# Shaping a nanobody against a Campylobacter DUF2018 protein

The target is a DUF2018 family protein from Campylobacter, or possibly one domain of it. Its binding site is mostly helical, mixing hydrophobic and charged side chains.

Target sequence: MDLLDEMLNHSPKEKFLQMLKHANSGAVERVMENFIKEHIALNELLESKGVDEEEIELYKMEKDYLLEERMNDYFIELTAKILGHGE

The binder is a nanobody with three recognition loops, CDR1 to CDR3.

Starting sequence: QVQLVESGGGLVQPGGSLRLSCAASGSISSMYVIGWYRQAPGEQRESVASMIVFDLISYADSVKGRFTISRDNAKNTVALQMNSLKPEDTAVYYCHANVPRGGRWIDYWGQGTQVTVSS

A model of the two together, with the target as the first chain:
Amino acid sequence: MDLLDEMLNHSPKEKFLQMLKHANSGAVERVMENFIKEHIALNELLESKGVDEEEIELYKMEKDYLLEERMNDYFIELTAKILGHGE
Amino acid sequence: QVQLVESGGGLVQPGGSLRLSCAASGSISSMYVIGWYRQAPGEQRESVASMIVFDLISYADSVKGRFTISRDNAKNTVALQMNSLKPEDTAVYYCHANVPRGGRWIDYWGQGTQVTVSS
Repeated sequence: MDLLDEMLNHSPKEKFLQMLKHANSGAVERVMENFIKEHIALNELLESKGVDEEEIELYKMEKDYLLEERMNDYFIELTAKILGHGE
Repeated sequence: QVQLVESGGGLVQPGGSLRLSCAASGSISSMYVIGWYRQAPGEQRESVASMIVFDLISYADSVKGRFTISRDNAKNTVALQMNSLKPEDTAVYYCHANVPRGGRWIDYWGQGTQVTVSS
């Protein structure tokens, strides 16, 4: 049962990347477009409040260990969204 | 919250066939893995056949060529066709799903269905 064990023991990032190899392209497109729009909206709102790209980069450097830990949650959620493709 | 319900177990003679079915309350297409495990008395639960995202399929060596896993998206079911059954296939068979949800991987299990291969 090497394939099943391998797939179940992969990291969240590895599972996400394996899923992407064969994912429905429409589902991937819709999920990624929403993610990008959210990114743009967040940056514009932050800029309007006086937080610019330099401040964001400093935060990323300062909290790198936390962001690395939280990336797993995001890979799992992106996998869930693409597999469900909502619709 | 996913519920899995097995059916199709029973008593069969060696060399016979059975078809197990697993009905799922959640969409099977949203599951990273869905498949079958079995457990014989006094043994640990073992994987039998699994359908991994986008129809990648894995079988235990002991069942290759005899068992076939398939799914029916319209009925939202997964089936295990078991041919050329042997006494060593006697076990409780469980439907299993591994699902990404809420930033976690969650395992769901059915209640199990008994398969007995005996003359």

Residues are numbered sequentially along each chain, without an antibody numbering scheme. All structures and outcomes here are predictions, with no affinity measurements behind them. Each round modifies the best design so far and is compared with it; substitutions persist only where stated.

## The target's N-terminal patch and the CDR3 contacts

What happens with I to D at position 52, where the CDR2 isoleucine rests against target L3, L4 and M7? The substitution is predicted to impair binding severely. No reliable pose emerges, probably because burying a charge among hydrophobic side chains is costly.

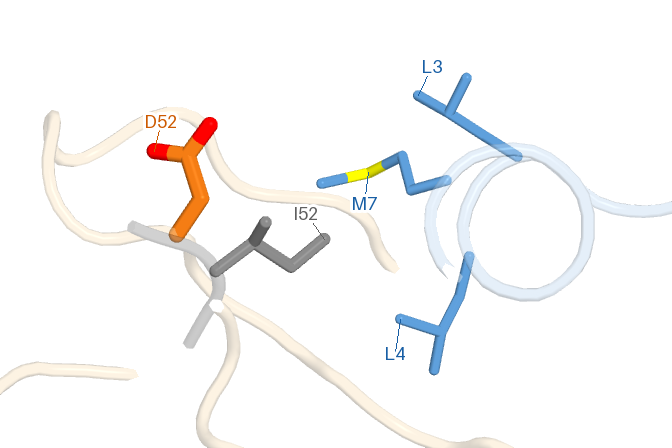
I to D at position 52 beside target L3, L4 and M7, with the old side chain gray, the new one orange and target residues blue. Each close-up shows one of several predicted models, with close polar atoms joined by dashes; the discussion ignores those that don't recur across predictions.

How does CDR3 take N to Y at position 98 with W to F at position 105? N98 meets target L8, and W105 lies against target K15 and I76. The modelled interface improves, and both substitutions are carried forward. The partners stay the same, so the rings may simply fit better, though neither can be credited alone.

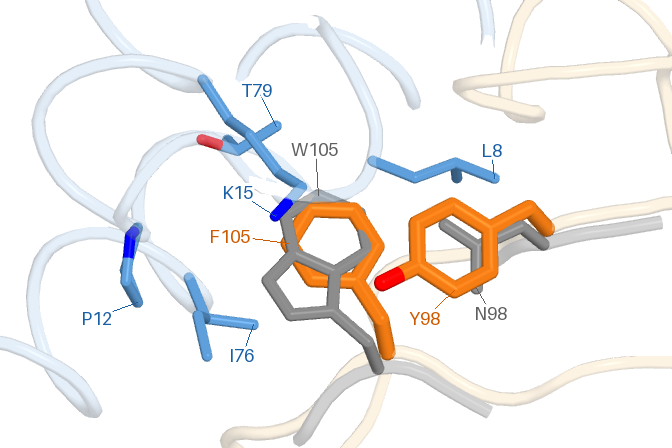
N to Y at position 98 and W to F at position 105, near target L8, K15 and I76.

What follows from V to I at position 33 and R to P at position 104? V33 in CDR1 touches target L4, while R104 grazes target I76. The pair is strongly disfavored by the calculation, leaving no dependable pose. Isoleucine may crowd the interface, or proline may distort CDR3.

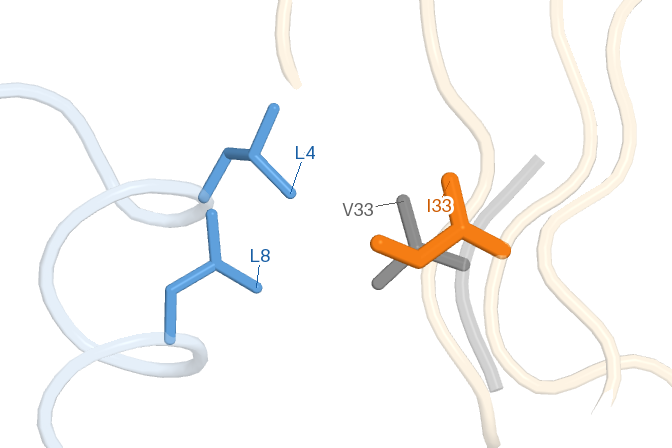
V to I at position 33, near target L4 and L8.

Now consider S to D at position 29, I to V at position 52 and F to L at position 105. S29 brushes target L83 and E87, I52 covers target L3, L4 and M7, and F105 meets target K15 and I76. How do they fare together? They are expected to reduce affinity greatly, and the binder finds no convincing placement. Two hydrophobic contacts shrink and an acid approaches a glutamate, any of which could matter.

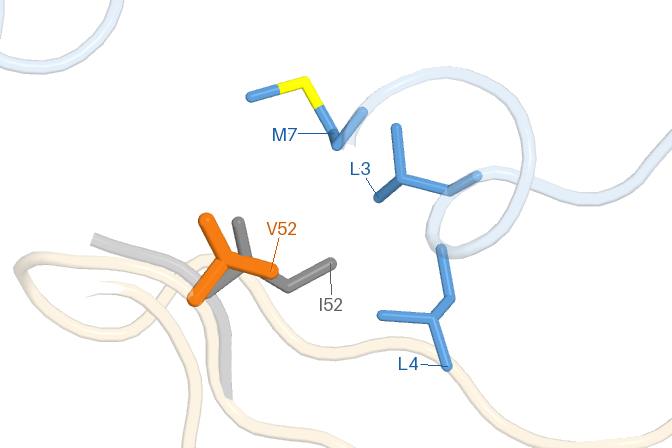
I to V at position 52, laid onto the earlier design's pose beside target L3, L4 and M7.

## Around CDR2

What about V to A at position 33 with L to I at position 56? V33 contacts target L4, and L56 skims target L3 and Q18. The variant is inferior by the score. I56 reaches target M7, but A33 has no lasting partner. Binder Y32 also loses its hydrogen bond to the target's K15 backbone, and binder V53 leaves target M19, suggesting a shifted fit.

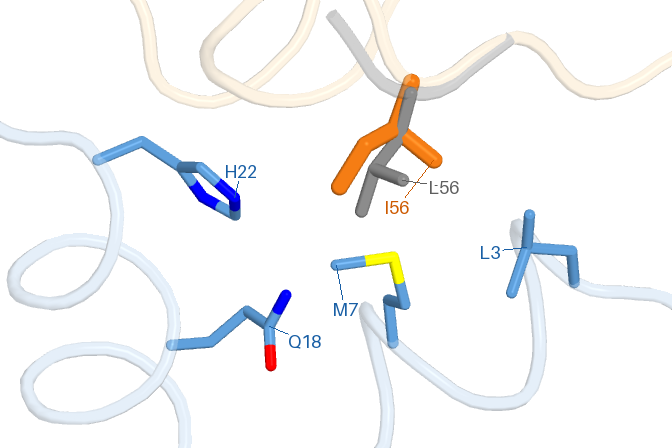
L to I at position 56, among target L3, M7, Q18 and H22.

How do S to E at position 58 and Y to L at position 98 compare, given that S58 touches target L3 and Y98 touches target L8? The modelled interface deteriorates. E58 hydrogen-bonds to the backbone of target D2, L3 and L4, and binder S47 gains target M1, but L98 only grazes target L8 and K15. The lost ring may outweigh the new bonds.

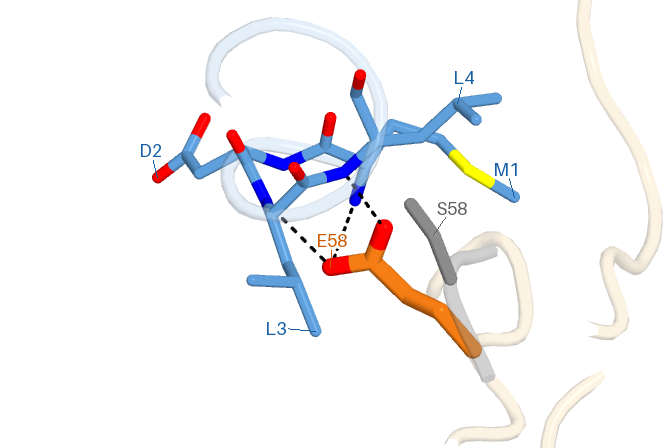
S to E at position 58, beside target M1, D2, L3 and L4.

What comes of I to F at position 52, against target L3, L4 and M7, plus R to G at position 104, at the fringe of target I76? They are predicted to impair binding. F52 keeps target L4 and M7 but loses L3. Binder V53 and F54 find new contacts, while binder V33 leaves target L4 and Y32 leaves target T79. The bulky ring may displace its neighbors, or glycine may loosen CDR3.

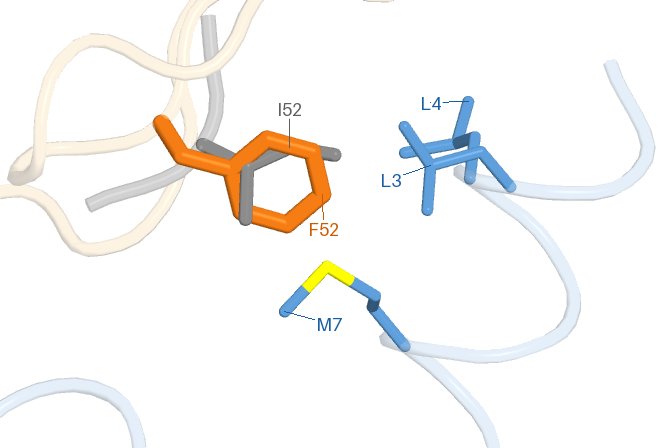
I to F at position 52, beside target L3, L4 and M7.

What does L to I at position 56 do alone, replacing light contact with target L3 and Q18? The calculation finds essentially no difference, and the substitution is set aside. I56 settles against target L3. This points to alanine at position 33 as the likely liability in the earlier pairing.

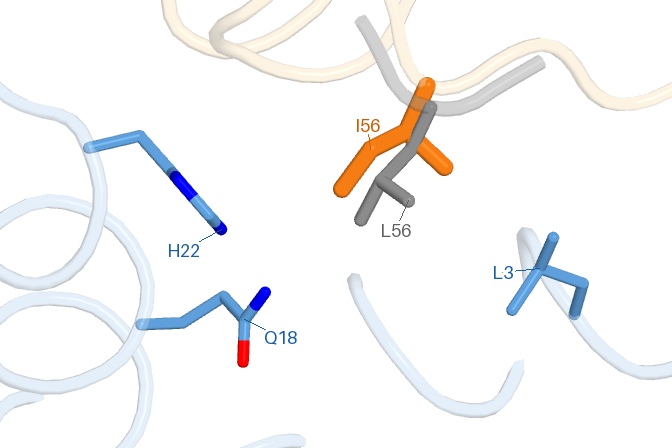
L to I at position 56, near target L3, Q18 and H22.

## The CDR3 tip and the surface around target H22

Does G to A at position 103 matter, when this CDR3 glycine only brushes target D73, I76 and E77? It is expected to enhance affinity and is carried forward. A103 nestles against target D73 and E77, and binder G102 gains a backbone-to-backbone hydrogen bond with target E77. The methyl group probably adds contact while steadying the loop.

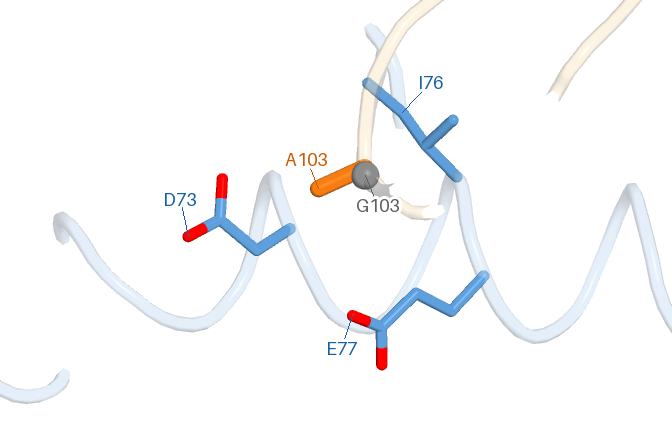
G to A at position 103, beside target D73, I76 and E77.

Take V to L at position 53, F to G at position 54 and L to I at position 56. V53 touches target M19, F54 spans target M19, H22, A23 and L83, and L56 skims target Q18. What is the net effect? The combination is favored by the calculation, and all three are kept. G54 has no stable contact, but L53 now spans target Q18, M19, H22 and L83. I56 meets target L3 and H22, binder I52 releases L3, and binder D55 hydrogen-bonds to target H22. Removing the ring plausibly lets its neighbors close in.

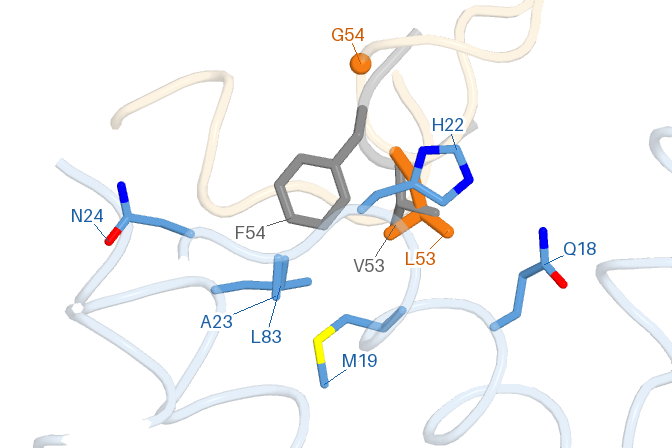
V to L at position 53 and F to G at position 54, near target Q18, M19, H22 and L83.

What changes with S to L at position 27, D to S at position 55 and Y to D at position 59? S27 has no regular partner, D55 leans on and hydrogen-bonds to target H22, and Y59 grazes target M1. Predicted binding is about the same, so none is kept. L27 and D59 make no persistent contact, S55 preserves the hydrogen bond, and binder S58 gains one to the target's L4 backbone. The charge at position 55 seems dispensable.

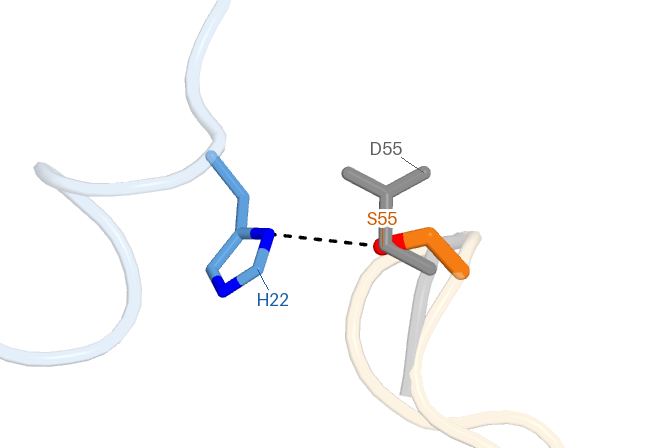
D to S at position 55, beside target H22.

## CDR3 and its neighbors along the target helices

Where do V to A at position 33, A to G at position 103 and F to W at position 105 lead? The old residues touch target L4, target D73 and E77, and target K15 and I76, respectively. The result is inferior by the score. W105 keeps those partners, but A33 hardly reaches L4. G103 bonds to target E77 through its backbone as binder G102 loses its bond, and CDR2's contacts thin. Binder Y37 gains target L4 and Y98 hydrogen-bonds to target K15, apparently without compensating.

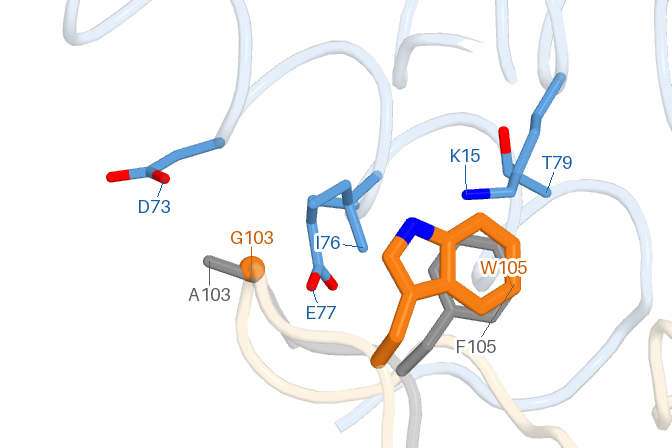
A to G at position 103 and F to W at position 105, near target K15, D73, I76 and E77.

How does the loop respond to G to W at position 102, A to H at position 103 and R to M at position 104? G102 hydrogen-bonds to target E77, A103 touches target D73 and E77, and R104 skims target I76. The modelled interface deteriorates. W102 keeps the backbone bond and leans on E77, H103 retains only D73, and M104 stays peripheral. These contacts do not clearly explain the decline.

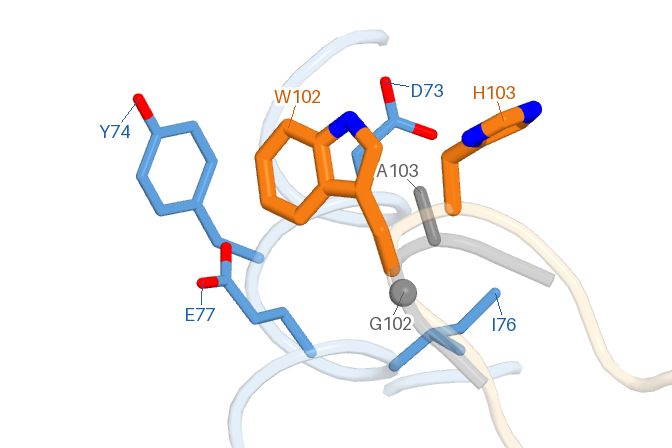
G to W at position 102 and A to H at position 103, near target D73, I76 and E77.

What does A to G at position 103 do by itself, removing the methyl that meets target D73 and E77? It is expected to reduce affinity sharply. G103 only brushes the helix, binder G102 loses its bond to target E77, and binder D55 sits less snugly on target H22. This supports the idea that alanine holds the loop in place.

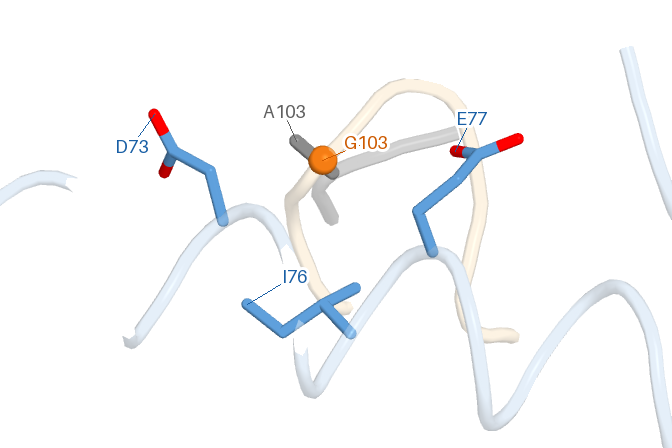
A to G at position 103, beside target D73, I76 and E77.

What about I to T at position 56, which contacts target L3 and H22, with F to I at position 105, which contacts target K15 and I76? The pair is heavily disfavored by the calculation and yields no trustworthy pose. As with the earlier leucine at position 105, losing the flat ring may be responsible, but both came with other substitutions.

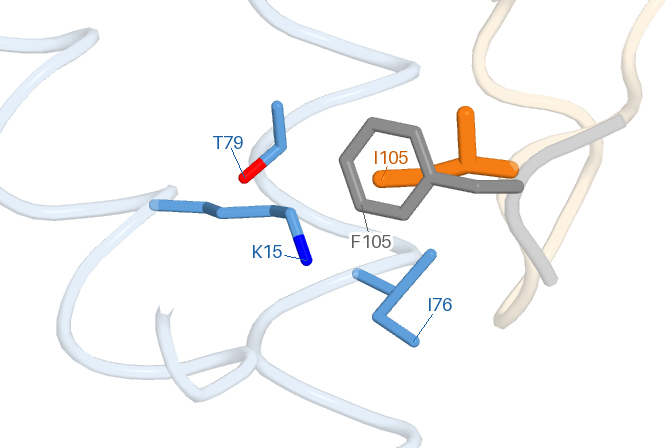
F to I at position 105, laid onto the earlier design's pose near target K15, I76 and T79.

Next come Y to D at position 98, G to R at position 102 and A to G at position 103. Y98 lies against target L8 and K15, G102 bonds to target E77, and A103 meets target D73 and E77. How do these charges and the glycine fare? They are predicted to impair binding greatly. D98 forms a salt bridge with target K15, but R102 has no consistent partner, and contacts with target H22, T79 and L83 are lost. Glycine at position 103 could account for much of this.

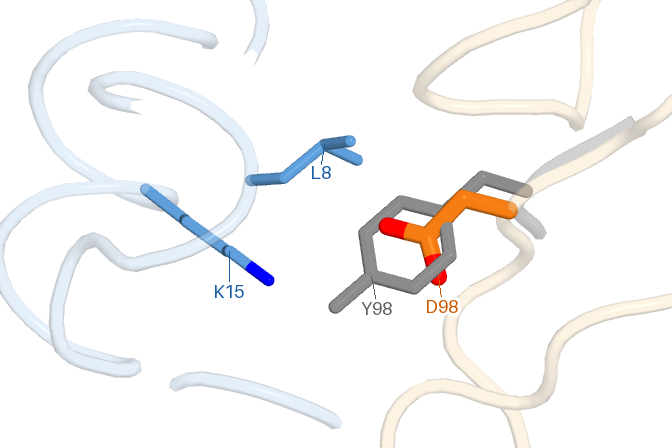
Y to D at position 98, beside target L8 and K15.

## CDR1 and the middle of the site

What results from S to A at position 29 and L to A at position 53? S29 hydrogen-bonds to target E87, and L53 spans target Q18, M19, H22 and L83. The variant is far inferior by the score. Both alanines make only glancing contact, and binder Y32 and I56 lose interactions too. Removing the leucine probably leaves a gap, although the missing hydrogen bond may contribute.

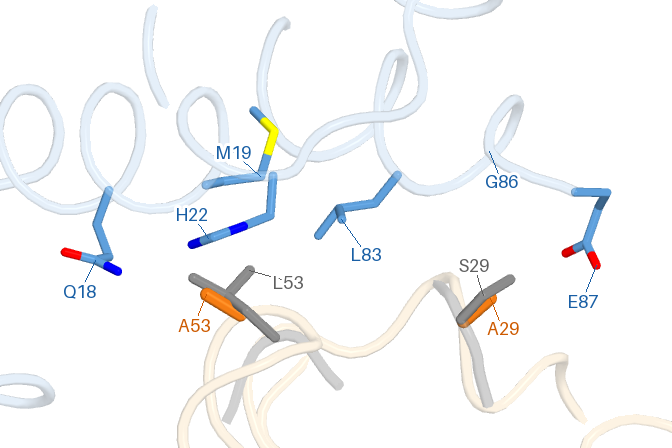
S to A at position 29 and L to A at position 53, near target Q18, M19, H22, L83 and E87.

And V to W at position 33, where valine rests on target L4? The modelled interface deteriorates drastically, with no credible pose. Tryptophan is probably too large. Since variants with alanine or isoleucine also fall behind, the space appears to suit valine closely.

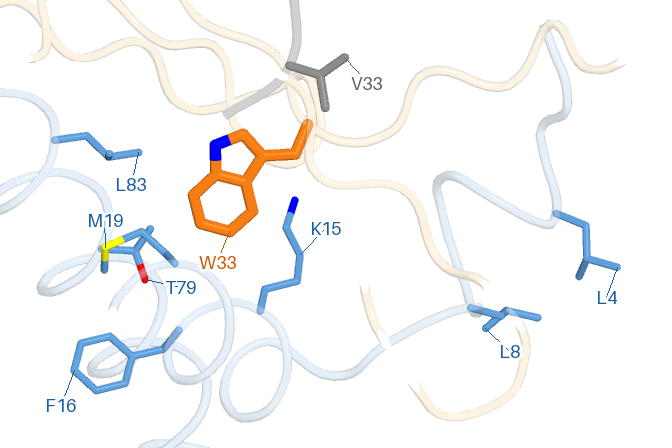
V to W at position 33, near target L4, L8, K15 and M19.

## What this target wants

The best design overall carries L53, G54, I56, Y98, A103 and F105. It is far superior to the start by the score, and its interface is predicted with confidence.

Final sequence: QVQLVESGGGLVQPGGSLRLSCAASGSISSMYVIGWYRQAPGEQRESVASMILGDIISYADSVKGRFTISRDNAKNTVALQMNSLKPEDTAVYYCHAYVPRGARFIDYWGQGTQVTVSS

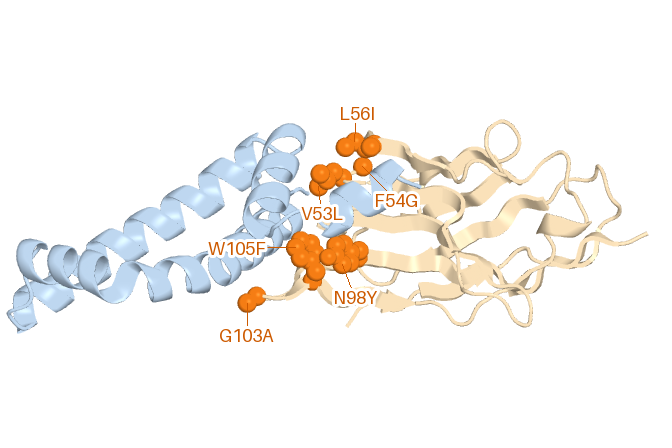
The final complex, with the target pale blue, the binder pale orange and side chains that differ from the start as orange spheres.

The predictions favor closely sized hydrophobic side chains: binder V33 and I52 against target L4, with I52 also covering M7, and binder L53 across target M19, H22 and L83. Beside them, the favored CDR2 has glycine at position 54 and a hydrogen-bonding residue at position 55 facing target H22.

In CDR3, they favor aromatic rings at position 98, against target L8 and K15, and position 105, against target K15 and I76, though neither was tested alone. Alanine at position 103 has the clearest support, apparently positioning binder G102 to bond with target E77. Binder Y32 and P100, never varied, cover target T79 and L83.

The calculations argue against charge at position 52, bulk at position 33, glycine at position 103 and, less certainly, shrinking position 53. A new hydrogen bond or salt bridge does not guarantee better predicted binding when close hydrophobic contact is lost.